The binder covers a patch on an RCK N-terminal domain-containing protein from Bacilli, made up of a largely hydrophobic helix face, a neighboring strand and the loop that follows it. Everything said here about structures and binding comes from computational prediction, not measurement.

Target sequence: MANSHQQQSFAVLGLGKFGMALPMALLQADQDVFLVIDSNEEVVNDVAHLVTHAVIADATDEDELRDLDIGSFDHVFVTMGENVEGSIITTMLAKKIGAPDVTTRANN

Starting binder, an 89-residue minibinder: NRIRVRNLDLPPVNLSELPIPELARRIKEIREAAVAQVEEQLGAPAPRVFFKFDDDGNGKIDRIELYVEVPDGDVVFVFDKNGTLVEVQ

Here is the predicted structure of the unmutated complex.
């Protein structure tokens, strides 16, 4: 409701090659990073102190994405590293769930 | 450095009718074909490549934008719901 006051909510699905760089960049731009998910527990533990929720989850699992309410975030970033096909699957699931703005890194 | 884009030689297919795994493979093919044309002309890998999918509220793919970084900004490939290249920016 009050998120129209110059801050937007972000979810980052997978940290991939970006690792901590994307969450850190969003925080430096004074943006709330409400959710980060990654299937790797160590990655999640490393980011847990920087974001509202850091969750160990499979971003290609539709039920897990729905449980996390992915469609409620203003912006969803999908950055699952070298797994371009997996990134696209996650992107399509996020769109199906209702995420309004999905950006998918597709390098190499 | 103006990048010249040629036909991607990919047959059209209604992307919204594909199961998600097949859709992902098709979009990966689109990405590979488009990026190859840019990188061939650059002589180097593109530093940044990403997709944006249009938020039209209907839950279906109406428009896909593929951004490929080049020295003068981005080359943007625009695809319609059939995966057909309809614009290059």
């Amino acid at each position: 409701m009050a998120n129209s006051h110059q801050q937007q909510s972000f979810a980052v699905l997978g940290l991939g090659k970006f690792g901590m760089a994307l969450p850190m960049a969003l925080l430096q731009a004074d943006q709330d990073v409400f959710l980060v998910i990654d299937s790797n527990e160590e990655v999640v533990n490393d980011v847990a102190h920087l974001v509202t929720h850091a969750v160990i989850a499979d971003a290609t699992d539709e039920d897990e994405l729905r449980d996390l309410d992915i469609g409620s975030f203003d912006h969803v970033f999908v950055t699952m590293g070298e797994n371009v096909e997996g990134s696209i699957i996650t992107t399509m699931l996020a769109k199906k769930i209702g995420a309004p703005d999905v950006t998918t890194r597709a390098n190499n | 450095n103006r990048i010249r884009v040629r036909n991607l030689d990919l047959p059209p297919v209604n992307l919204s009718e594909l199961p998600i795994p097949e859709l992902a493979r098709r979009i990966k093919e689109i990405r590979e074909a488009a990026v190859a044309q840019v990188e061939e002309q650059l002589g180097a890998p593109a530093p940044r490549v990403f997709f944006k999918f249009d938020d039209d509220g209907n839950g279906k793919i109406d428009r896909i934008e593929l951004y490929v970084e080049v020295p003068d900004g981005d080359v943007v490939f625009v695809f319609d719901k059939n995966g057909t290249l309809v614009e290059v920016q």

The binder's first helix lies across target I88, I89, M92 and L93, while its first strand pairs with the target backbone at T104 and A106. Each mutant is made from, and compared with, the best design so far, called the reference. Replacements are always in the binder.

## Mutant 1: K28Y/R31H/F51M/K52F

K28Y/R31H/F51M/K52F is predicted to impair binding severely. In the reference, helix residue R31 hydrogen-bonds to the backbone of target A106, and strand residue F51 rests against A106; K28 and K52 only graze the target. Histidine may be too short to replace that arginine, but the mutant cannot be placed reliably and no single replacement can be blamed.

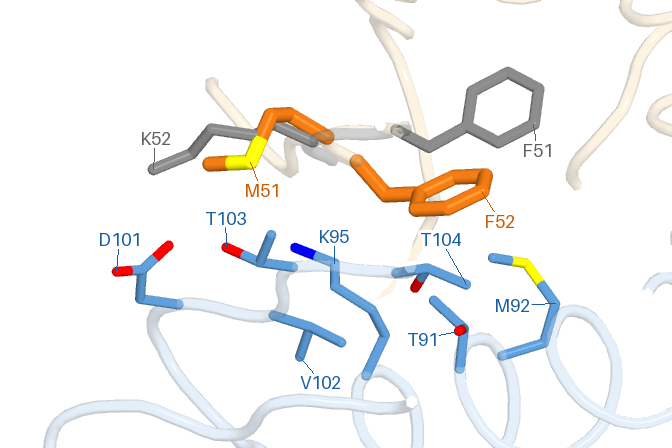
K52F and F51M overlaid on the reference pose near target M92 and D101–T104, with old side chains gray, new ones orange and target residues blue. Each close-up shows one of several predicted models, with close polar atoms joined by dashes; the text counts only contacts that most of the models share.

## Mutant 2: A46M

A46M is computed to be unfavorable. This loop alanine just brushes target N107, and with methionine the binder's placement becomes uncertain. So slight a contact does not explain the result.

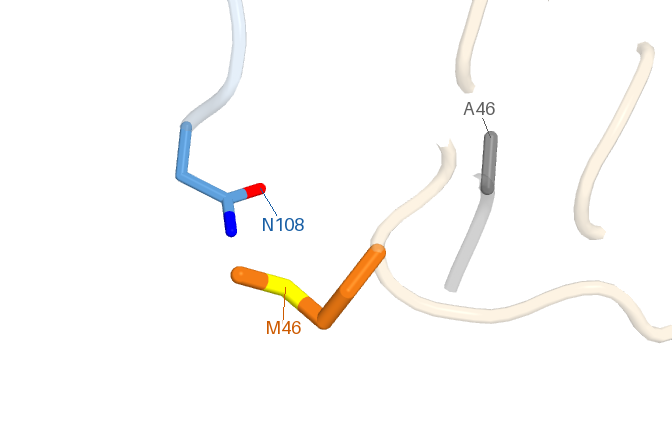
A46M overlaid on the reference pose beside target N108.

## Mutant 3: V49I

V49I is predicted to be helpful and becomes the reference. Both side chains lie against target A106 and N107, with the same backbone hydrogen bonds. Isoleucine keeps the branched shape that suits a strand, and its extra carbon probably fills the space a little better.

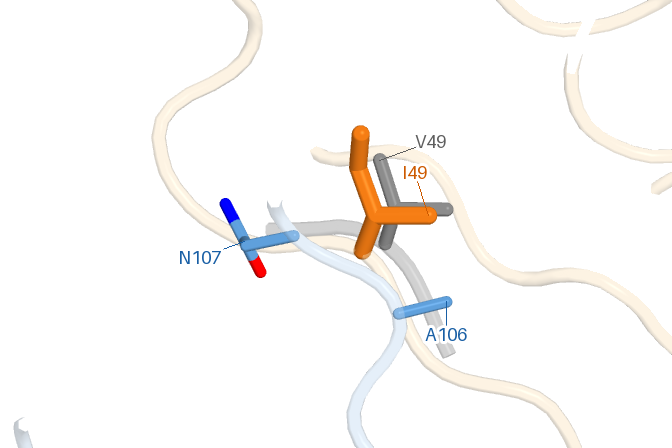
V49I with target A106 and N107.

## Mutant 4: I20E

I20E is predicted to be harmful. The helix isoleucine nestles among target I89, M92 and L93, whereas glutamate only skims L93 and K96. Lost hydrophobic contact is the likely cost in this background.

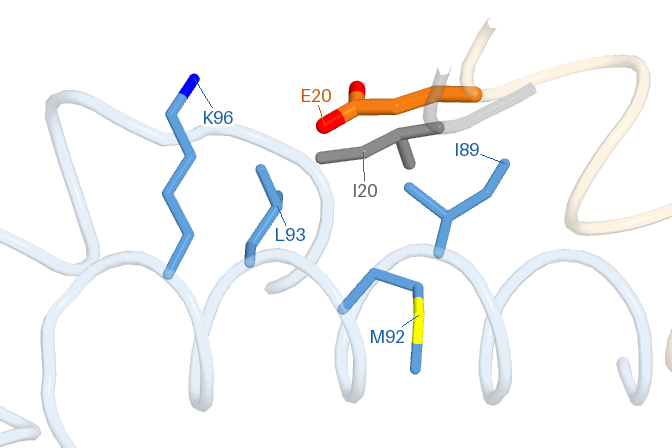
I20E with target I89, M92, L93 and K96.

## Mutant 5: D55E

D55E is computed to be strongly unfavorable. The loop aspartate forms a salt bridge with target K95, and the mutant has no dependable pose. Since the charge is unchanged, side-chain length or the loop's shape probably matters.

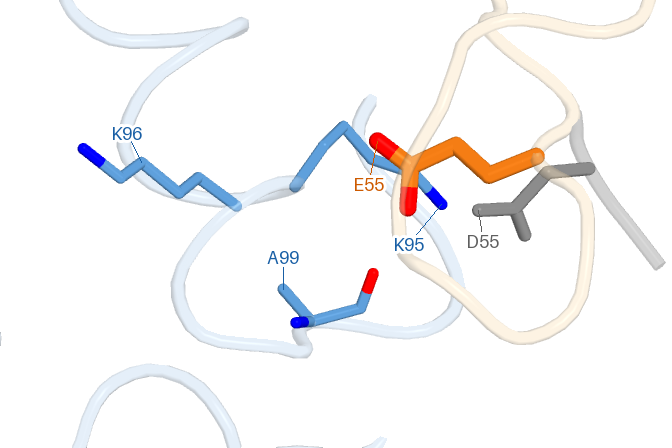
D55E overlaid on the reference pose near target K95, K96 and A99.

## Mutant 6: A24M

A24M is predicted to be very harmful. Binder A24 sits against target I88 and I89, where the two helices meet. No convincing complex emerges with methionine, suggesting little room for a long side chain.

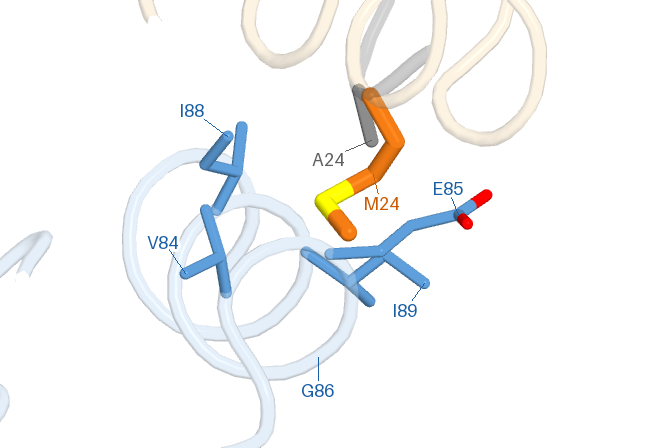
A24M overlaid on the reference pose near target V84, E85, I88 and I89.

## Mutant 7: I20L/K52I

I20L/K52I is predicted to impair binding greatly, leaving the pose unresolved. Leucine reshapes the side chain that meets target I89, M92 and L93, while K52I removes a positive charge near target D101. Either could be responsible.

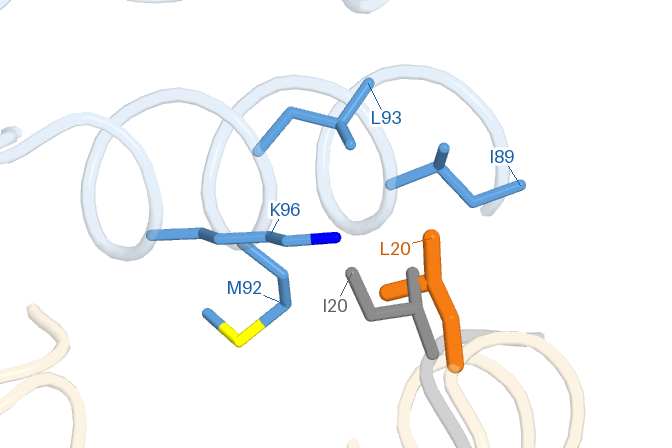
I20L overlaid on the reference pose near target I89, M92, L93 and K96.

## Mutant 8: F51Y

F51Y is computed to be highly unfavorable. Binder F51 pairs its backbone with target T104 and sets its ring against A106. Adding just a hydroxyl leaves no trustworthy pose, perhaps because this snug, nonpolar site offers it neither room nor a partner.

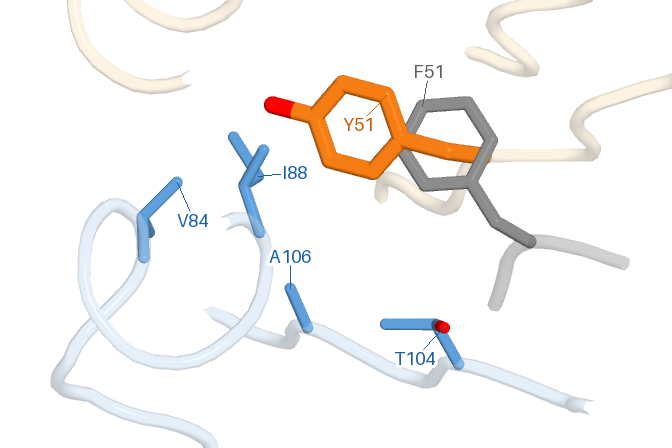
F51Y with target V84, I88, T104 and A106.

## Mutant 9: R48K/I49F/F50E/F51T

For R48K/I49F/F50E/F51T, the predicted effect is very harmful. These replacements rewrite the strand running along target T103–N107, enlarging binder position 49 and making 50 and 51 polar. The mutant finds no clear placement, plausibly because the strand's hydrophobic fit is disrupted.

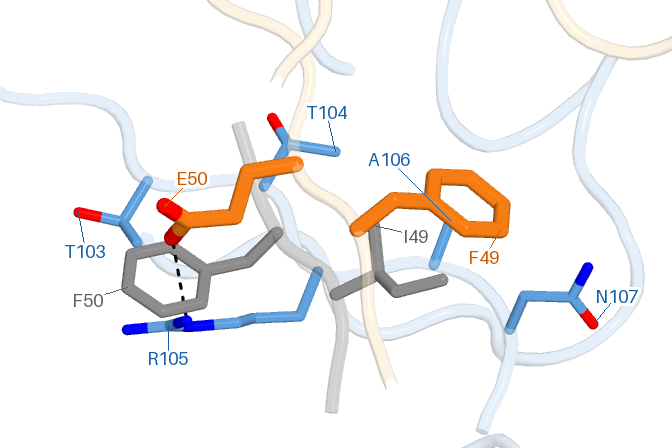
I49F and F50E with target T103–N107.

## Mutant 10: R48D/V76L

R48D/V76L is predicted to improve binding, and both replacements are carried forward. Binder R48 makes only glancing contact with target R105 and N107; aspartate forms a salt bridge with R105. Binder R25 also gains contact with target E85. Position 76, in the third strand, stays clear of lasting target contact. The charge reversal is the likelier cause, though it is not tested alone.

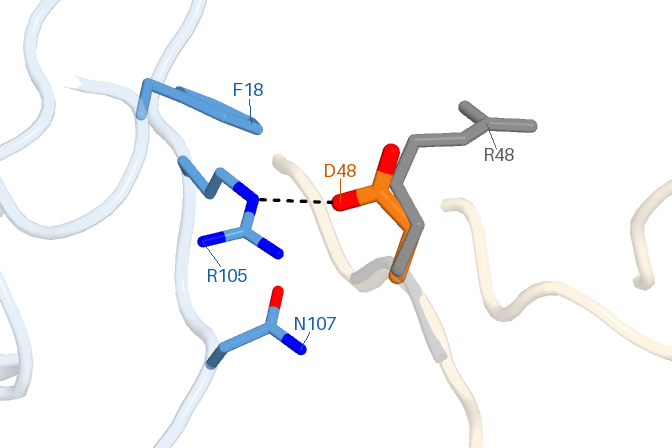
R48D with target F18, R105 and N107.

## Mutant 11: D48Y/I49D/F50L/G59Y

D48Y/I49D/F50L/G59Y is computed to be strongly unfavorable, with no reliable pose. It removes the acidic partner of target R105 and puts a charge where binder I49 meets target A106. It also shrinks binder F50 and adds bulk at loop residue G59, near target K95. These effects cannot be separated.

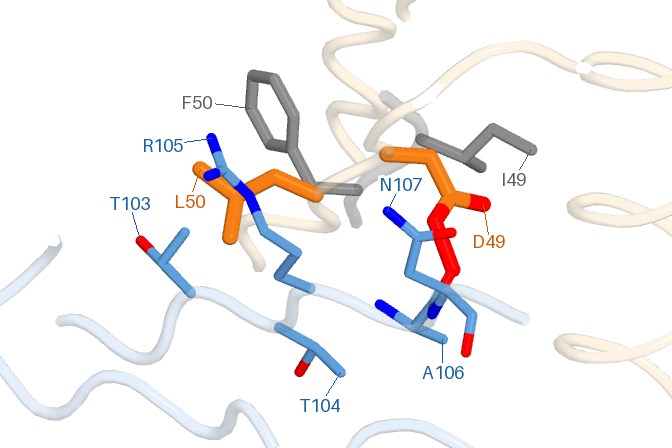
I49D and F50L with target T103–N107.

## Mutant 12: R31E/F53V

R31E/F53V is predicted to impair binding. Glutamate still touches target A106 but cannot donate the arginine's hydrogen bond to its backbone. In the binder strand, valine keeps target M92 and gains a backbone hydrogen bond to K95, but loses T91. Contacts along the binder helix also shift, and R25 loses its salt bridge with target E85. Both replacements may contribute.

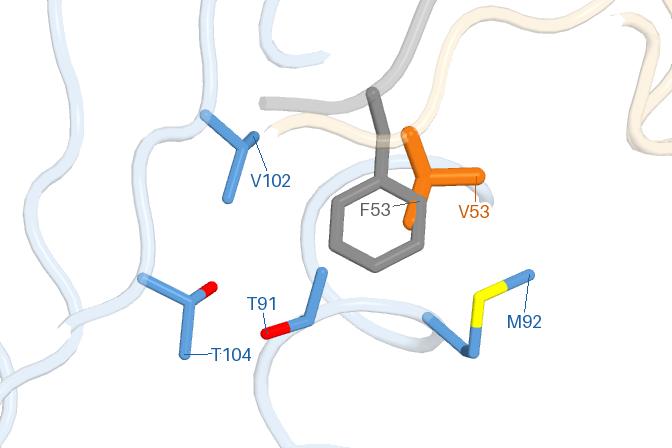
F53V with target T91, M92, V102 and T104.

## Mutant 13: I20E

On the current reference, I20E is predicted to be very harmful. Close contact with target I89, M92 and L93 dwindles to a light touch on M92 and L93. Binder A24 also loses target I89, and binder R25 loses target E85, suggesting that the helix loosens in this background.

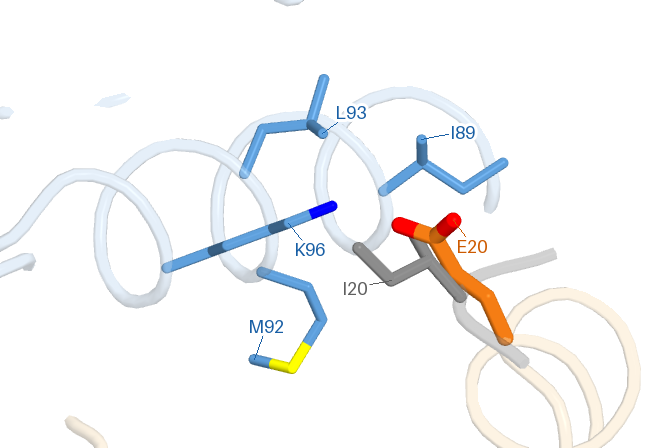
I20E with target I89, M92, L93 and K96.

## Mutant 14: A24E/P47L/I49M/F51L

A24E/P47L/I49M/F51L is computed to be highly unfavorable. Binder E24 hydrogen-bonds to the backbone of target E85 but brings like charges together. Binder positions 47 and 49 lose their backbone hydrogen bonds to target N107, and I20 and L23 lose target M92. L51 keeps the phenylalanine's contacts, so repulsion and the weakened loop contact are the more plausible causes.

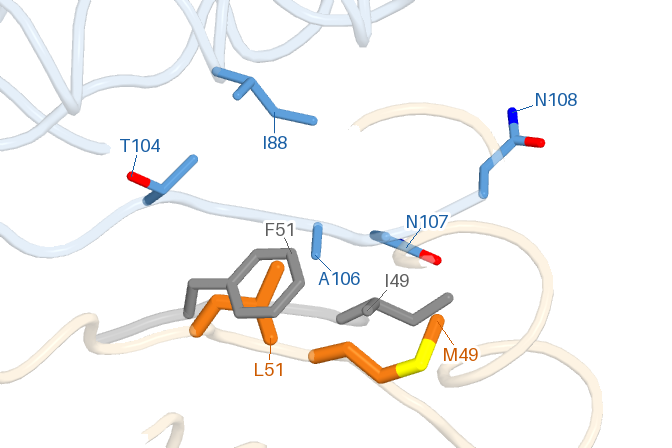
I49M and F51L with target I88, T104 and A106–N108.

## Mutant 15: I20E/E32D/F51I/D56K

I20E/E32D/F51I/D56K is predicted to be helpful, and the whole set enters the reference. Binder I51 retains the pairing with target T104 and the contact with A106. E20 only grazes target L93, while helix residue D32 and loop residue K56 have no lasting target contact. Binder K28 now reaches target V84 and E85, and F53 reaches I88, although binder R25 loses its salt bridge and I27 loses target M92.

Since I20E alone is unfavorable, its companions apparently compensate. The compact I51 may let the helix settle differently, but no mutant isolates it.

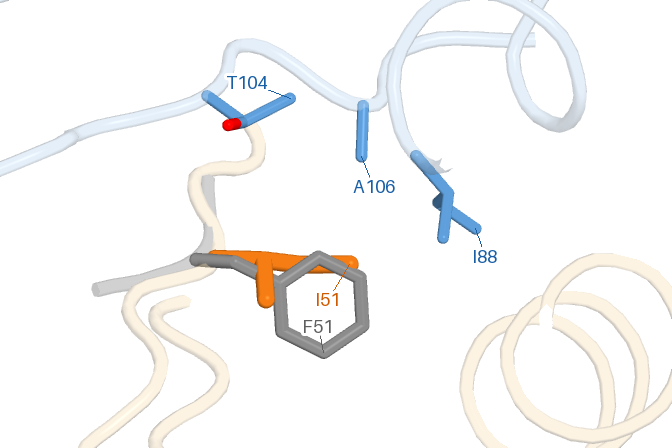
F51I with target I88, T104 and A106.

## Mutant 16: F50W/I51E

F50W/I51E is predicted to be harmful. Tryptophan extends the contact with target F18, T103 and R105 to F77, T79 and T104. Glutamate keeps the backbone pairing but loses target A106, as does the hydrogen bond from binder R31. A charge at this nonpolar site may outweigh any benefit from the larger ring.

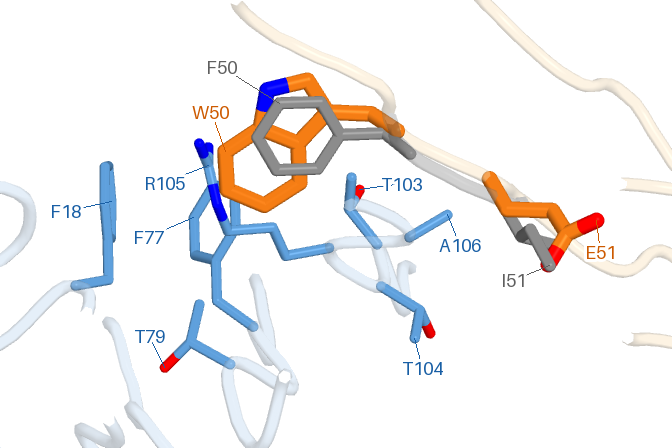
F50W and I51E with target F18, F77, T79 and T103–A106.

## Mutant 17: F53L

F53L is predicted to improve binding and is kept. Leucine holds target T91 and M92 while giving up I88. Binder I27 regains target M92, though A24 loses I88. Binder E20 forms a salt bridge with target K96, while also nearing the like-charged E62. The smaller side chain may let the helices fit together better.

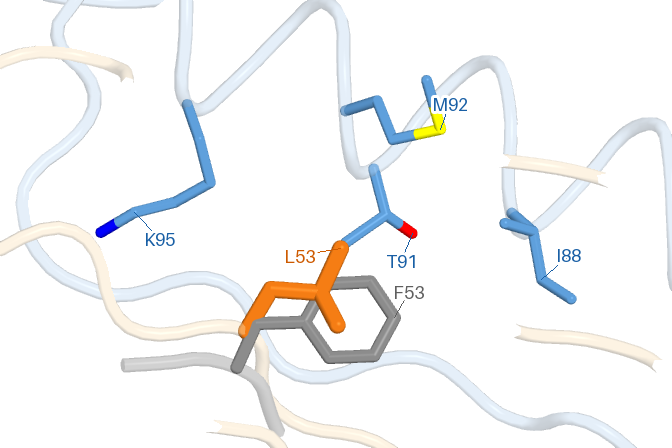
F53L with target I88, T91, M92 and K95.

## Mutant 18: N1G/I49R

N1G/I49R is computed to be unfavorable. Binder position 1 has no lasting target contact either way. R49 keeps the backbone bonds and adds a hydrogen bond to the backbone of target N107, but no longer lies snugly against that residue. Despite new helix contacts elsewhere, binder E20 loses its bridge to target K96, and I27 loses M92. The arginine is the likelier cause.

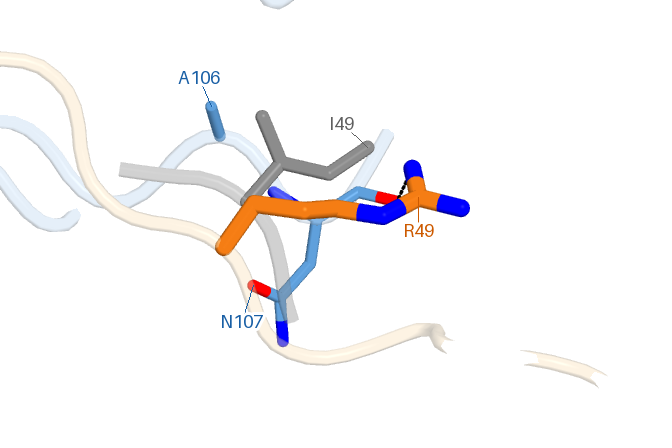
I49R with target A106 and N107.

## Mutant 19: F50M

F50M is predicted to be harmless but no better, so the reference stands. Methionine keeps target R105 and trades F18 for T104, while binder K52 loses contact with target T103. This strand position seems to tolerate a flexible hydrophobic side chain.

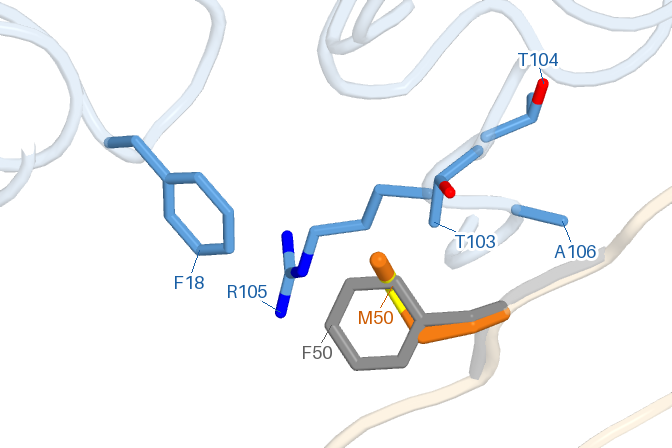
F50M with target F18 and T103–A106.

## What the predictions favor

The best design is mutant 17, which carries I20E/E32D/R48D/V49I/F51I/F53L/D56K/V76L. It has a confidently modelled interface and is predicted to bind far better than the start.

Final binder: NRIRVRNLDLPPVNLSELPEPELARRIKEIRDAAVAQVEEQLGAPAPDIFIKLDDKGNGKIDRIELYVEVPDGDVLFVFDKNGTLVEVQ

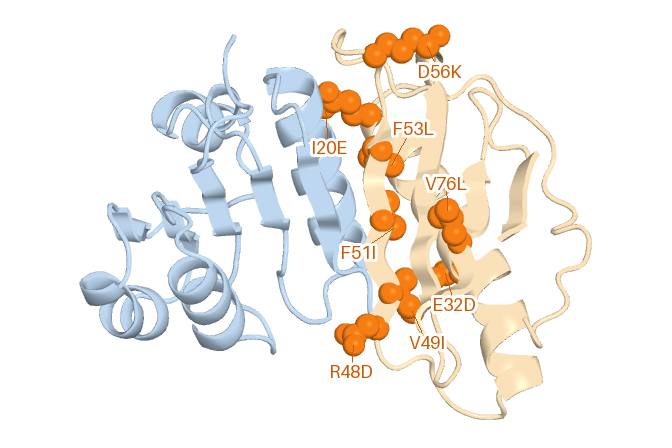
The final complex, with the target pale blue, the binder pale orange and side chains that differ from the start as orange spheres.

The predictions favor a binder strand paired with target T104 and A106, with backbone hydrogen bonds continuing to N107. Medium-sized aliphatic side chains suit this strand: isoleucine at binder 49 and 51, around target A106, and leucine at 53, against target T91 and M92. Position 50 accepts phenylalanine or methionine.

On the binder helix, L23, a small A24 and I27 cover target M92 and I88, while R31 bonds to the backbone of target A106. Complementary charges line the edges: binder D48 with target R105, binder K52 with target D101, and binder D55 with target K95. Binder E20 pairs with target K96 but depends on its background, being unfavorable when introduced alone.

The predictions argue against methionine at binder 24 or 46, tyrosine at 51 and a longer acid at 55. Charges at 49 or 51 and replacements of R31 also look risky, although that evidence comes only from combined replacements.